The starting design is a nanobody that lies across the β-sheet of bacterial small ribosomal subunit protein bS6, touching it with all three CDRs and some framework.

Target: MRPYELMVLIHPDTEEVKAQVDEISEVIKGLGGEFLKADIWGKRRLAYPVNKQIEGYYALLDFNLEPSKVSEIDRLLKLRDRVLRHLIVRLDEE

Starting design: QVQLVETGGGLVQPGGSLRLSCTASGFTVRYGTMTWYRQAPGKQRELVAVILAGGRETNYTDSVRGRFTISRDNTKNMVYLQMNSLKPEDTAVYYCNVRRYDSWGQGTQVTVSS

Here is the predicted structure of the unmutated complex.
């Protein structure tokens, strides 16, 4: 397993942001990942519009996962209509 | 062992500037989401600025946007908070944090007073 951090930008009209984040954490666990924590920073102004939104909820999720499973997280997050953007960063170096 | 040490706090007049520094050891700041928090007396600790792991993406609480700038120097393994146009409401102890390890420095006092 390797250390990862996922940033998710969630649509500003989302009613239950924590529920969205909790569902994402369950996806990570379902792939055999070790979920560590999530932080929700609340609604933040964006530096640039994303899908015509000028604000959104930032959430950060920290976890360990096999590198071979990261593309599946990427795929599943793209299917979630409330997720405007995501970024997965591996936290150890070469 | 992950350690963070904040420096650069002090007493400054309104409208002045300070640069806070956070020196990291035990991990590489390039691969950590680094955050500045502050806590004023009698208030809860609040997020001030963040720089995401792996890149240059940043965000700020609205009260400091346009006045404060977070940055990192991967060569020196340091994170900075440049604070311009300081106001009395910026008075607080400022803490550097790395999210992955939930590690905090001991803080540095910033006092903005005329």
């Amino acid at each position: 397993m390797r250390p990862y951090e996922l940033m998710v930008l969630i649509h500003p009209d989302t009613e239950e942001v924590k529920a969205q984040v909790d569902e994402i954490s369950e996806v990570i666990k379902g792939l055999g990942g070790e979920f560590l924590k999530a932080d929700i920073w609340g609604k933040r102004r964006l530096a640039y519009p994303v899908n015509k939104q000028i604000e959104g909820y930032y959430a950060l999720l920290d976890f360990n996962l096999e590198p071979s499973k990261v593309s599946e997280i990427d795929r599943l997050l793209k299917l979630r209509d409330r997720v405007l953007r995501h970024l997965i960063v591996r936290l150890d170096e070469e | 062992q992950v350690q963070l040490v904040e420096t650069g706090g002090g007493l400054v007049q309104p409208g002045g500037s300070l640069r806070l520094s956070c020196t990291a050891s035990g991990f590489t700041v390039r691969y950590g989401t680094m955050t500045w928090y502050r806590q004023a007396p009698g208030k809860q600790r609040e997020l001030v600025a963040v720089i995401l792991a792996g890149g240059r993406e940043t965000n700020y609480t609205d009260s400091v946007r346009g006045r404060f700038t977070i940055s990192r120097d991967n060569t020196k393994n340091m994170v900075y908070l440049q604070m311009n146009s300081l106001k009395p409401e910026d008075t607080a102890v400022y803490y550097c944090n790395v999210r992955r390890y939930d590690s905090w420095g001991q803080g540095t006092q910033v006092t903005v007073s005329s």

Numbering is sequential along each chain, not by an antibody scheme. Binder Leu47, Val50 and Leu52 gather around target Trp41, CDR1 reaches the target's C-terminal tail, and CDR3 meets charged and polar residues on the strands. All structures and binding outcomes here are computed predictions, not experimental measurements. Each round alters the best design so far, called the template.

## Round 1

Binder Thr33 hydrogen-bonds to target Glu5, and Ala53 grazes target Glu5, Val89 and Leu91. What do T33Y and A53S do?

They bring a predicted loss. Tyr33 packs against target Glu5, Trp41 and Leu60, and Ser53 against target Val89, but binder Arg99 loses its salt bridges to target Glu5 and Asp62. The ring may displace the arginine.

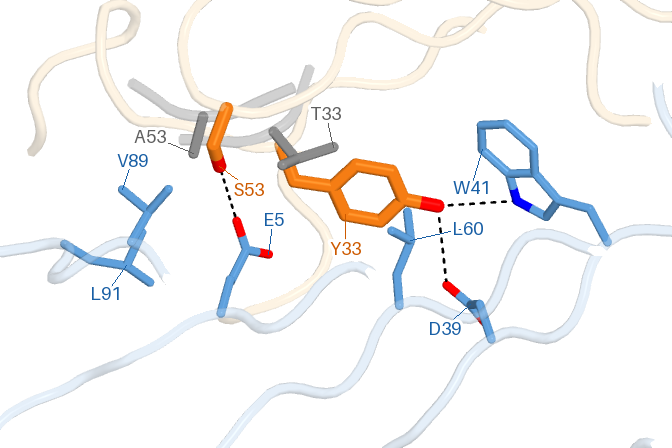
T33Y and A53S, with old side chains gray, new ones orange, and target residues including Glu5, Trp41 and Val89 blue. Here and below, any dashes link polar atoms that lie close in one sampled model; the text counts only contacts that most of the models share.

## Round 2

Binder Arg99 forms salt bridges with target Glu5, Asp39 and Asp62, close to target Lys37. How does R99S fare with A53G, which trims a marginal contact?

The pair gives a predicted gain and enters the template. Ser99 keeps the backbone hydrogen bond to target Lys37, while binder Thr33 gains one to target Glu5 and packs against target Leu60. Removing bulk and repulsion from the lysine may let the binder settle closer.

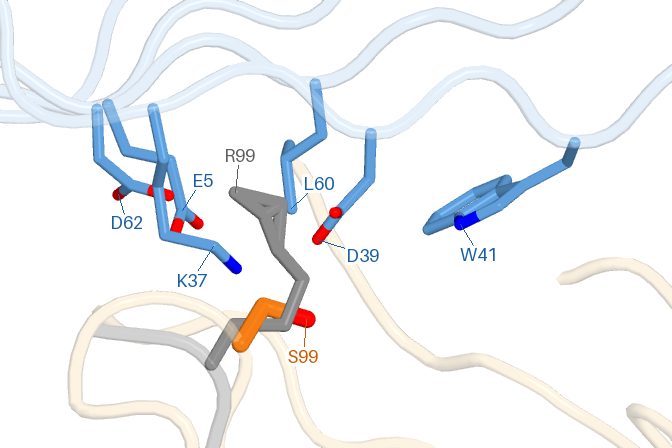
R99S beside target Glu5, Lys37, Asp39 and Asp62.

## Round 3

Binder Gly32, Gly54 and Arg56 only brush the target, and Ser99 bonds to target Lys37. What follows from G32S, G54F, R56N and S99R?

A predicted loss follows. Phe54 meets target Val89 and Arg99 recovers its salt bridges, but binder Thr33 surrenders its recent gains, suggesting that it competes with the arginine for space.

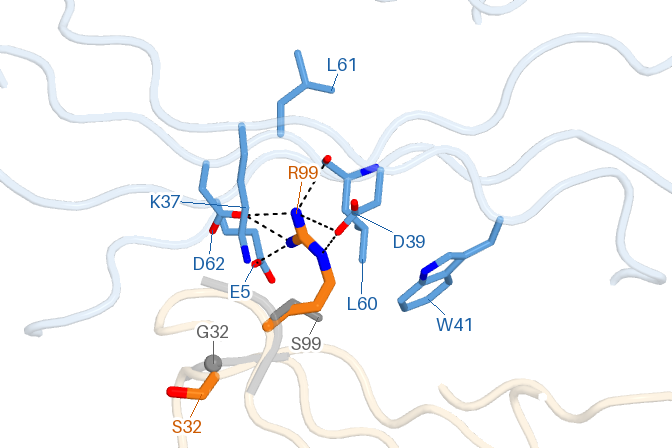
S99R and G32S near target Glu5, Lys37 and Leu60.

## Round 4

Binder Gly53 skims target Leu87 and Val89. What if G53A accompanies G32S, G54F and S99R instead?

This too is a predicted loss. Phe54 reaches target Val89, Glu93 and Glu94, yet binder Thr33 loses its backbone bond and its packing. Crowding by Arg99 is again plausible.

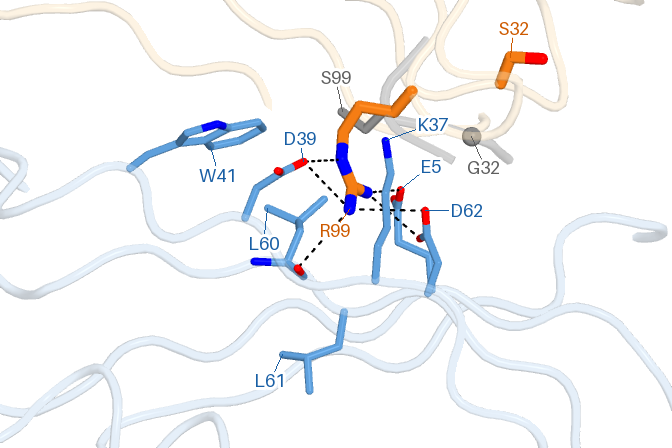
S99R and G32S with target Glu5, Trp41 and Asp62.

## Round 5

Binder Thr33 bonds to target Glu5 through both side chain and backbone, and Gly54 grazes target Val89. How do T33V and G54W compare?

The predicted loss is large. Val33 keeps the backbone bond but has no hydroxyl to offer the glutamate, and Trp54 rests on target Val89. Either the missing hydroxyl or the added bulk could be responsible.

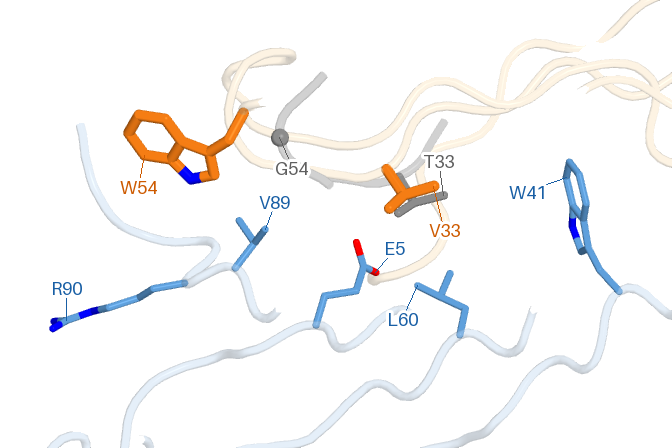
T33V and G54W near target Glu5, Leu60 and Val89.

## Round 6

Binder Gly32 lightly touches target Glu5 and Leu91, as Arg56 does target Leu87. What happens with just G32S and R56N?

They yield a predicted gain and are carried forward. Ser32 stays peripheral, Asn56 has no steady partner, and binder Asn59 loses a hydrogen bond to target Tyr58. The contacts do not explain this result.

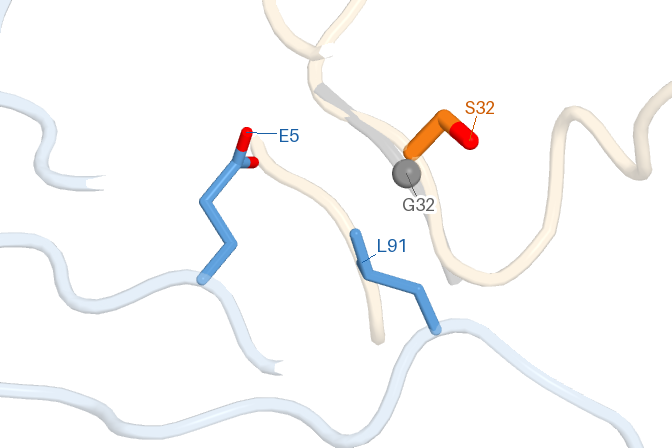
G32S beside target Glu5 and Leu91.

## Round 7

Binder Thr33 holds target Glu5, Leu52 covers target Met7 and Trp41, Asn59 meets target Arg44 and Arg45, and Asp102 grazes target Lys37. What comes of T33I, L52F, N59Y and D102E?

A large predicted loss results, with no reliable placement of the binder. Larger side chains may overfill the central interface, though no substitution is isolated.

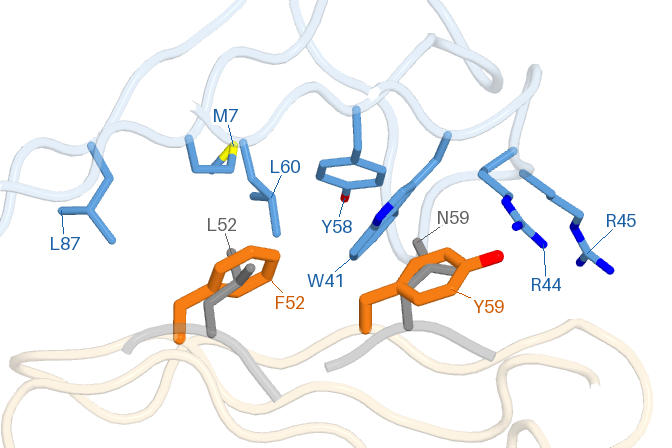
N59Y and L52F near target Met7, Trp41, Arg44 and Arg45.

## Round 8

Binder Glu57 pairs with target Arg85, Arg100 bonds to target Tyr4, Phe63 and Asn64, Ser99 holds target Lys37, and Ser32 skims target Glu5. What about S32R, E57T, S99E and R100Q?

They cause a large predicted loss and leave the pose uncertain. Removing charged anchors while placing Glu99 near the target's acids is a likely cause.

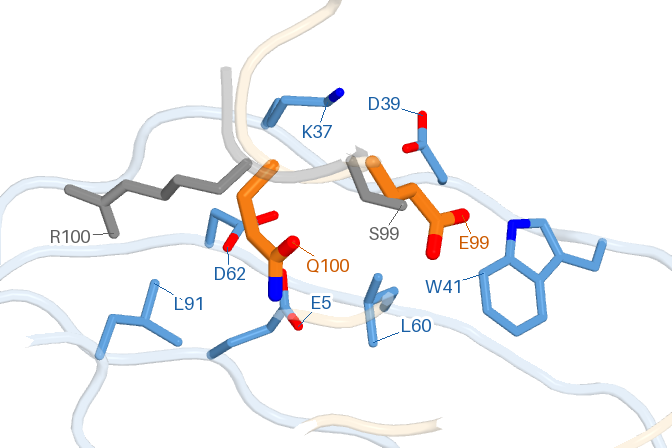
R100Q and S99E, laid onto the template's pose, near target Lys37, Asp62 and Leu91.

## Round 9

Binder Tyr31 lies along target Val89, Leu91, Glu93 and Glu94, with Gly54 just reaching that valine. How do Y31E and G54S perform?

They produce a large predicted loss. Ser54 meets target Leu87, while Glu31 keeps the hydrophobic neighbours but loses the tail's glutamates, probably through charge repulsion.

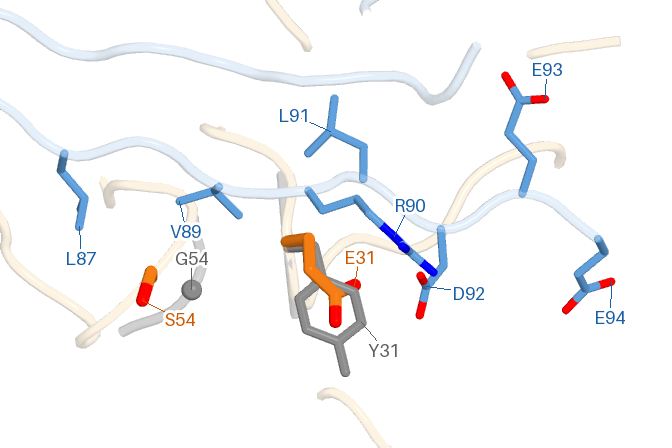
Y31E and G54S near target Leu87, Val89 and Glu93.

## Round 10

Binder Thr33 and Leu52 share target Trp41, Gly54 borders target Val89, and Ser99 bonds to target Lys37. What do T33N, L52V, G54F and S99N bring?

The outcome is a large predicted loss. No dependable pose emerges, so a disturbed fit around binder position 33 is only a guess.

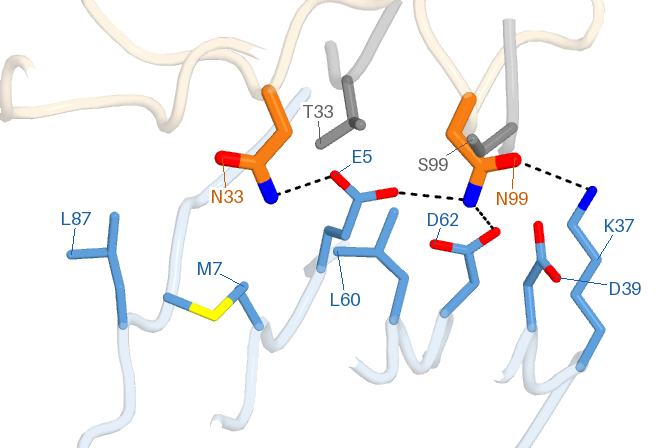
T33N and S99N near target Glu5, Lys37 and Leu60.

## Round 11

Binder Thr33 and Ser99 bond to target Glu5 and Lys37, respectively. What if both become charged through T33E and S99R?

There is a large predicted loss, and the binder's position is unresolved. Glu33 would probably repel target Glu5, and Arg99 may add crowding.

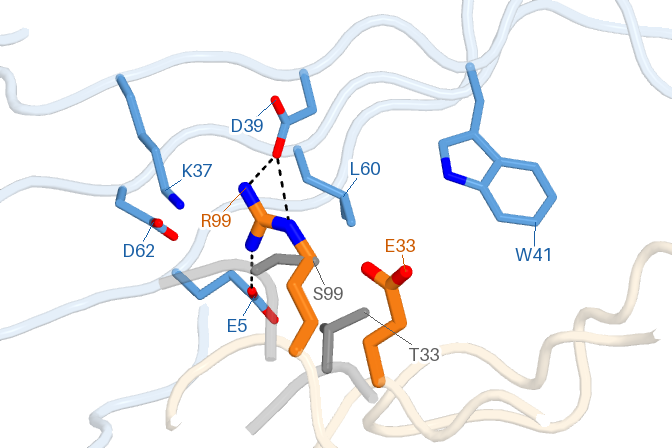
S99R and T33E near target Glu5, Asp39 and Asp62.

## Round 12

Binder Tyr31 and Arg100 both touch target Leu91, Asn59 leans on target Arg44, and Ser99 holds target Lys37. Where do Y31V, N59D, S99Q and R100V lead?

They lead to a large predicted loss without a trustworthy pose. The valines are probably too short to replace the ring's packing and the arginine's hydrogen bonds.

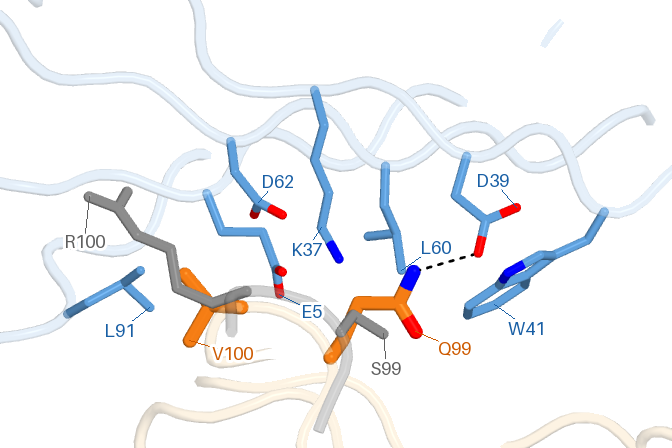
R100V and S99Q near target Lys37, Asp62 and Leu91.

## Round 13

Binder Tyr31 covers the target's tail, and Gly53 skims target Leu87 and Val89. What is the effect of Y31R with G53Y?

The pair shows a large predicted loss. Arg31 forms a salt bridge with target Glu93 and Tyr53 presses on target Val89, but binder Thr33 loses its backbone bond. The bulky Tyr53 may prop the interface open.

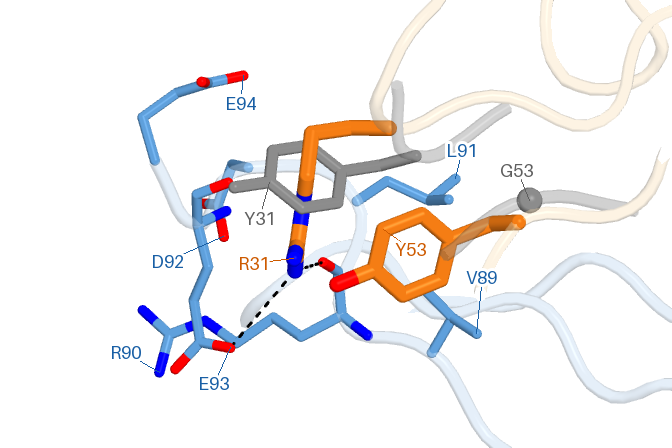
Y31R and G53Y near target Val89, Arg90 and Glu93.

## Round 14

Binder Tyr31 spans target Val89, Leu91, Glu93 and Glu94, while Asn59 bonds to the backbone of target Arg45. How do Y31I and N59K fare?

The predicted loss is large. Ile31 retains only target Leu91, and Lys59 bonds to target Tyr58 as binder Glu57 lets go of it. Binder Thr33 and Arg100 also lose hydrogen bonds, suggesting a wider shift.

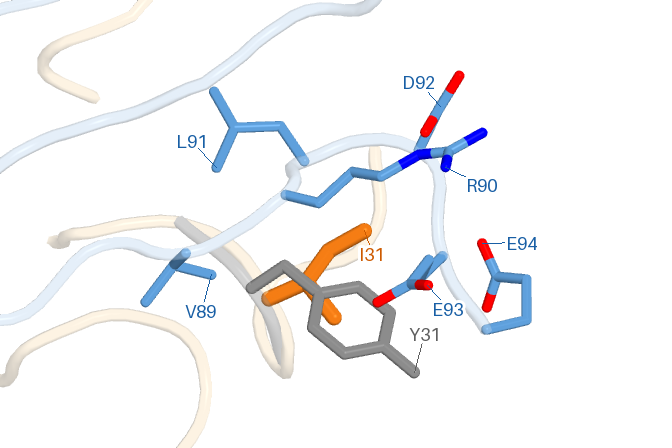
Y31I beside target Val89, Leu91 and Glu93.

## Round 15

Binder Tyr31 rests on the target's tail and Leu52 on target Met7 and Trp41, while Gly54 and Asp102 graze target Val89 and Lys37. What results from Y31R, L52I, G54P and D102N?

A predicted gain makes this the template. Arg31 packs against target Val89 and Leu91, pairs with target Glu93, and bonds to the backbone of target Arg90 and Glu93. Binder Arg30 also engages the tail, Ile52 adds target Tyr58, and Pro54 meets target Val89. Positive charge plausibly suits the acidic tail, though any of these substitutions may contribute.

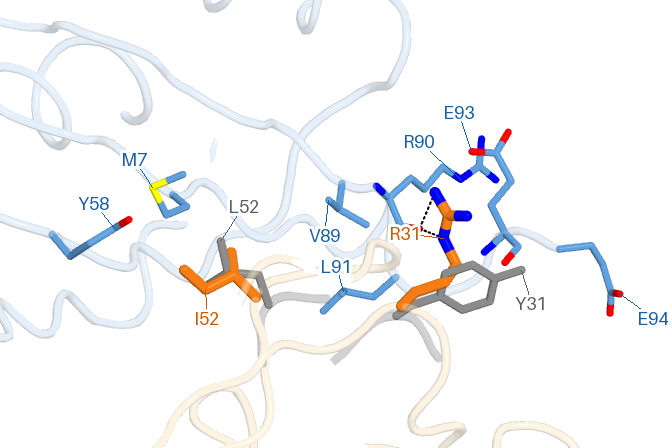
Y31R and L52I near target Met7, Tyr58 and Glu93.

## Round 16

Binder Val50 touches target Trp41, and Asn102 just reaches target Lys37. What do V50L and N102M change?

The prediction is essentially level, so the template stays. Leu50 keeps target Trp41 and Met102 packs against target Lys37. Binder Thr35 and Tyr37 gain contact with the tryptophan as Ile52 loses it, perhaps an even trade.

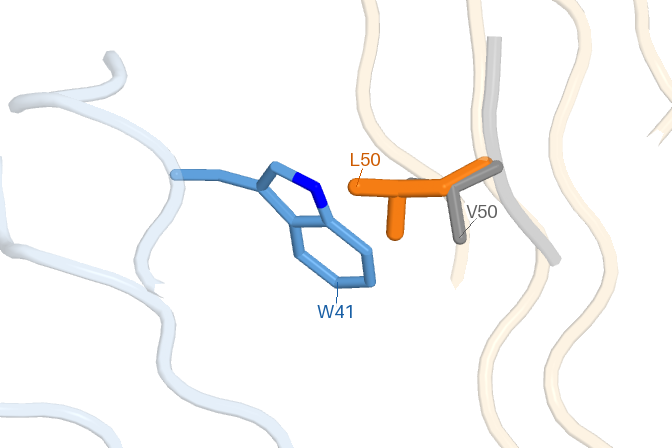
V50L beside target Trp41.

## Round 17

Binder Arg31 pairs with target Glu93, and Ser99 now bonds to target Lys37 and Asp62. What happens on reverting them with R31Y and S99R?

A large predicted loss follows. Arg99 regains its salt bridges, but Tyr31 cannot form one, and binder Arg30 releases the tail. Weaker tail contacts and repulsion from target Lys37 may both matter.

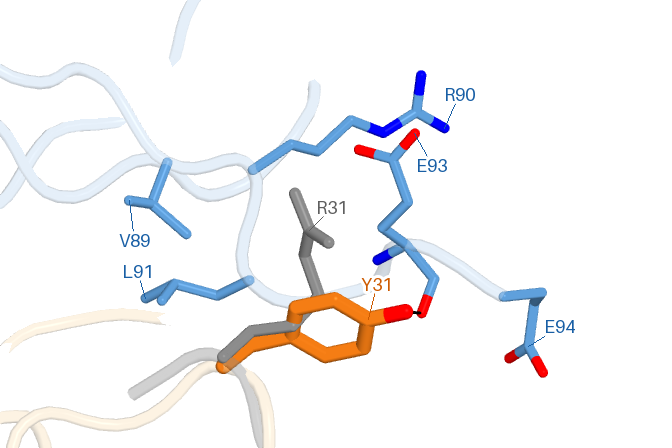
R31Y beside target Leu91, Glu93 and Glu94.

## What the target favors

The best design comes from round 15. It carries Y31R, G32S, L52I, A53G, G54P, R56N, R99S and D102N, with a confidently modelled interface and a large predicted gain over the start.

Final design: QVQLVETGGGLVQPGGSLRLSCTASGFTVRRSTMTWYRQAPGKQRELVAVIIGPGNETNYTDSVRGRFTISRDNTKNMVYLQMNSLKPEDTAVYYCNVSRYNSWGQGTQVTVSS

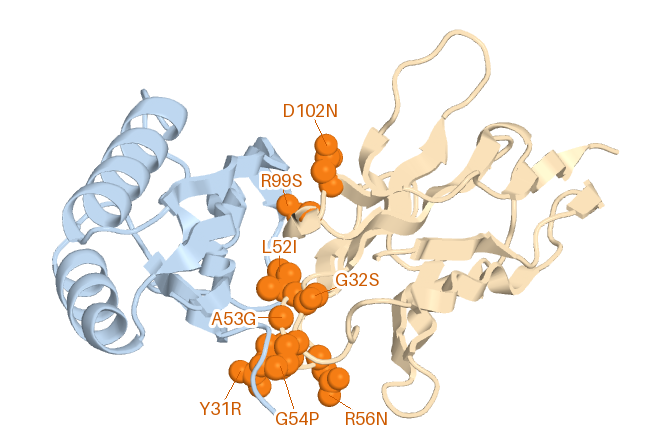
The final complex, with the target pale blue, the binder pale orange and substituted side chains as orange spheres.

The predictions favor a compact centre: binder Thr33 bonding to target Glu5, with small residues at 53 and 99. Around it they favor aliphatic side chains at binder 47, 50 and 52 against target Trp41, and arginines at 30 and 31 along the acidic tail. Binder Glu57, Asn59 and Arg100 supply polar contacts that appear worth keeping.

Because substitutions come in groups, individual preferences remain inferences. The predictions disfavor replacing binder Thr33, putting acidic or β-branched residues at 31, and enlarging 53 or 99, even when an arginine at 99 offers extra salt bridges.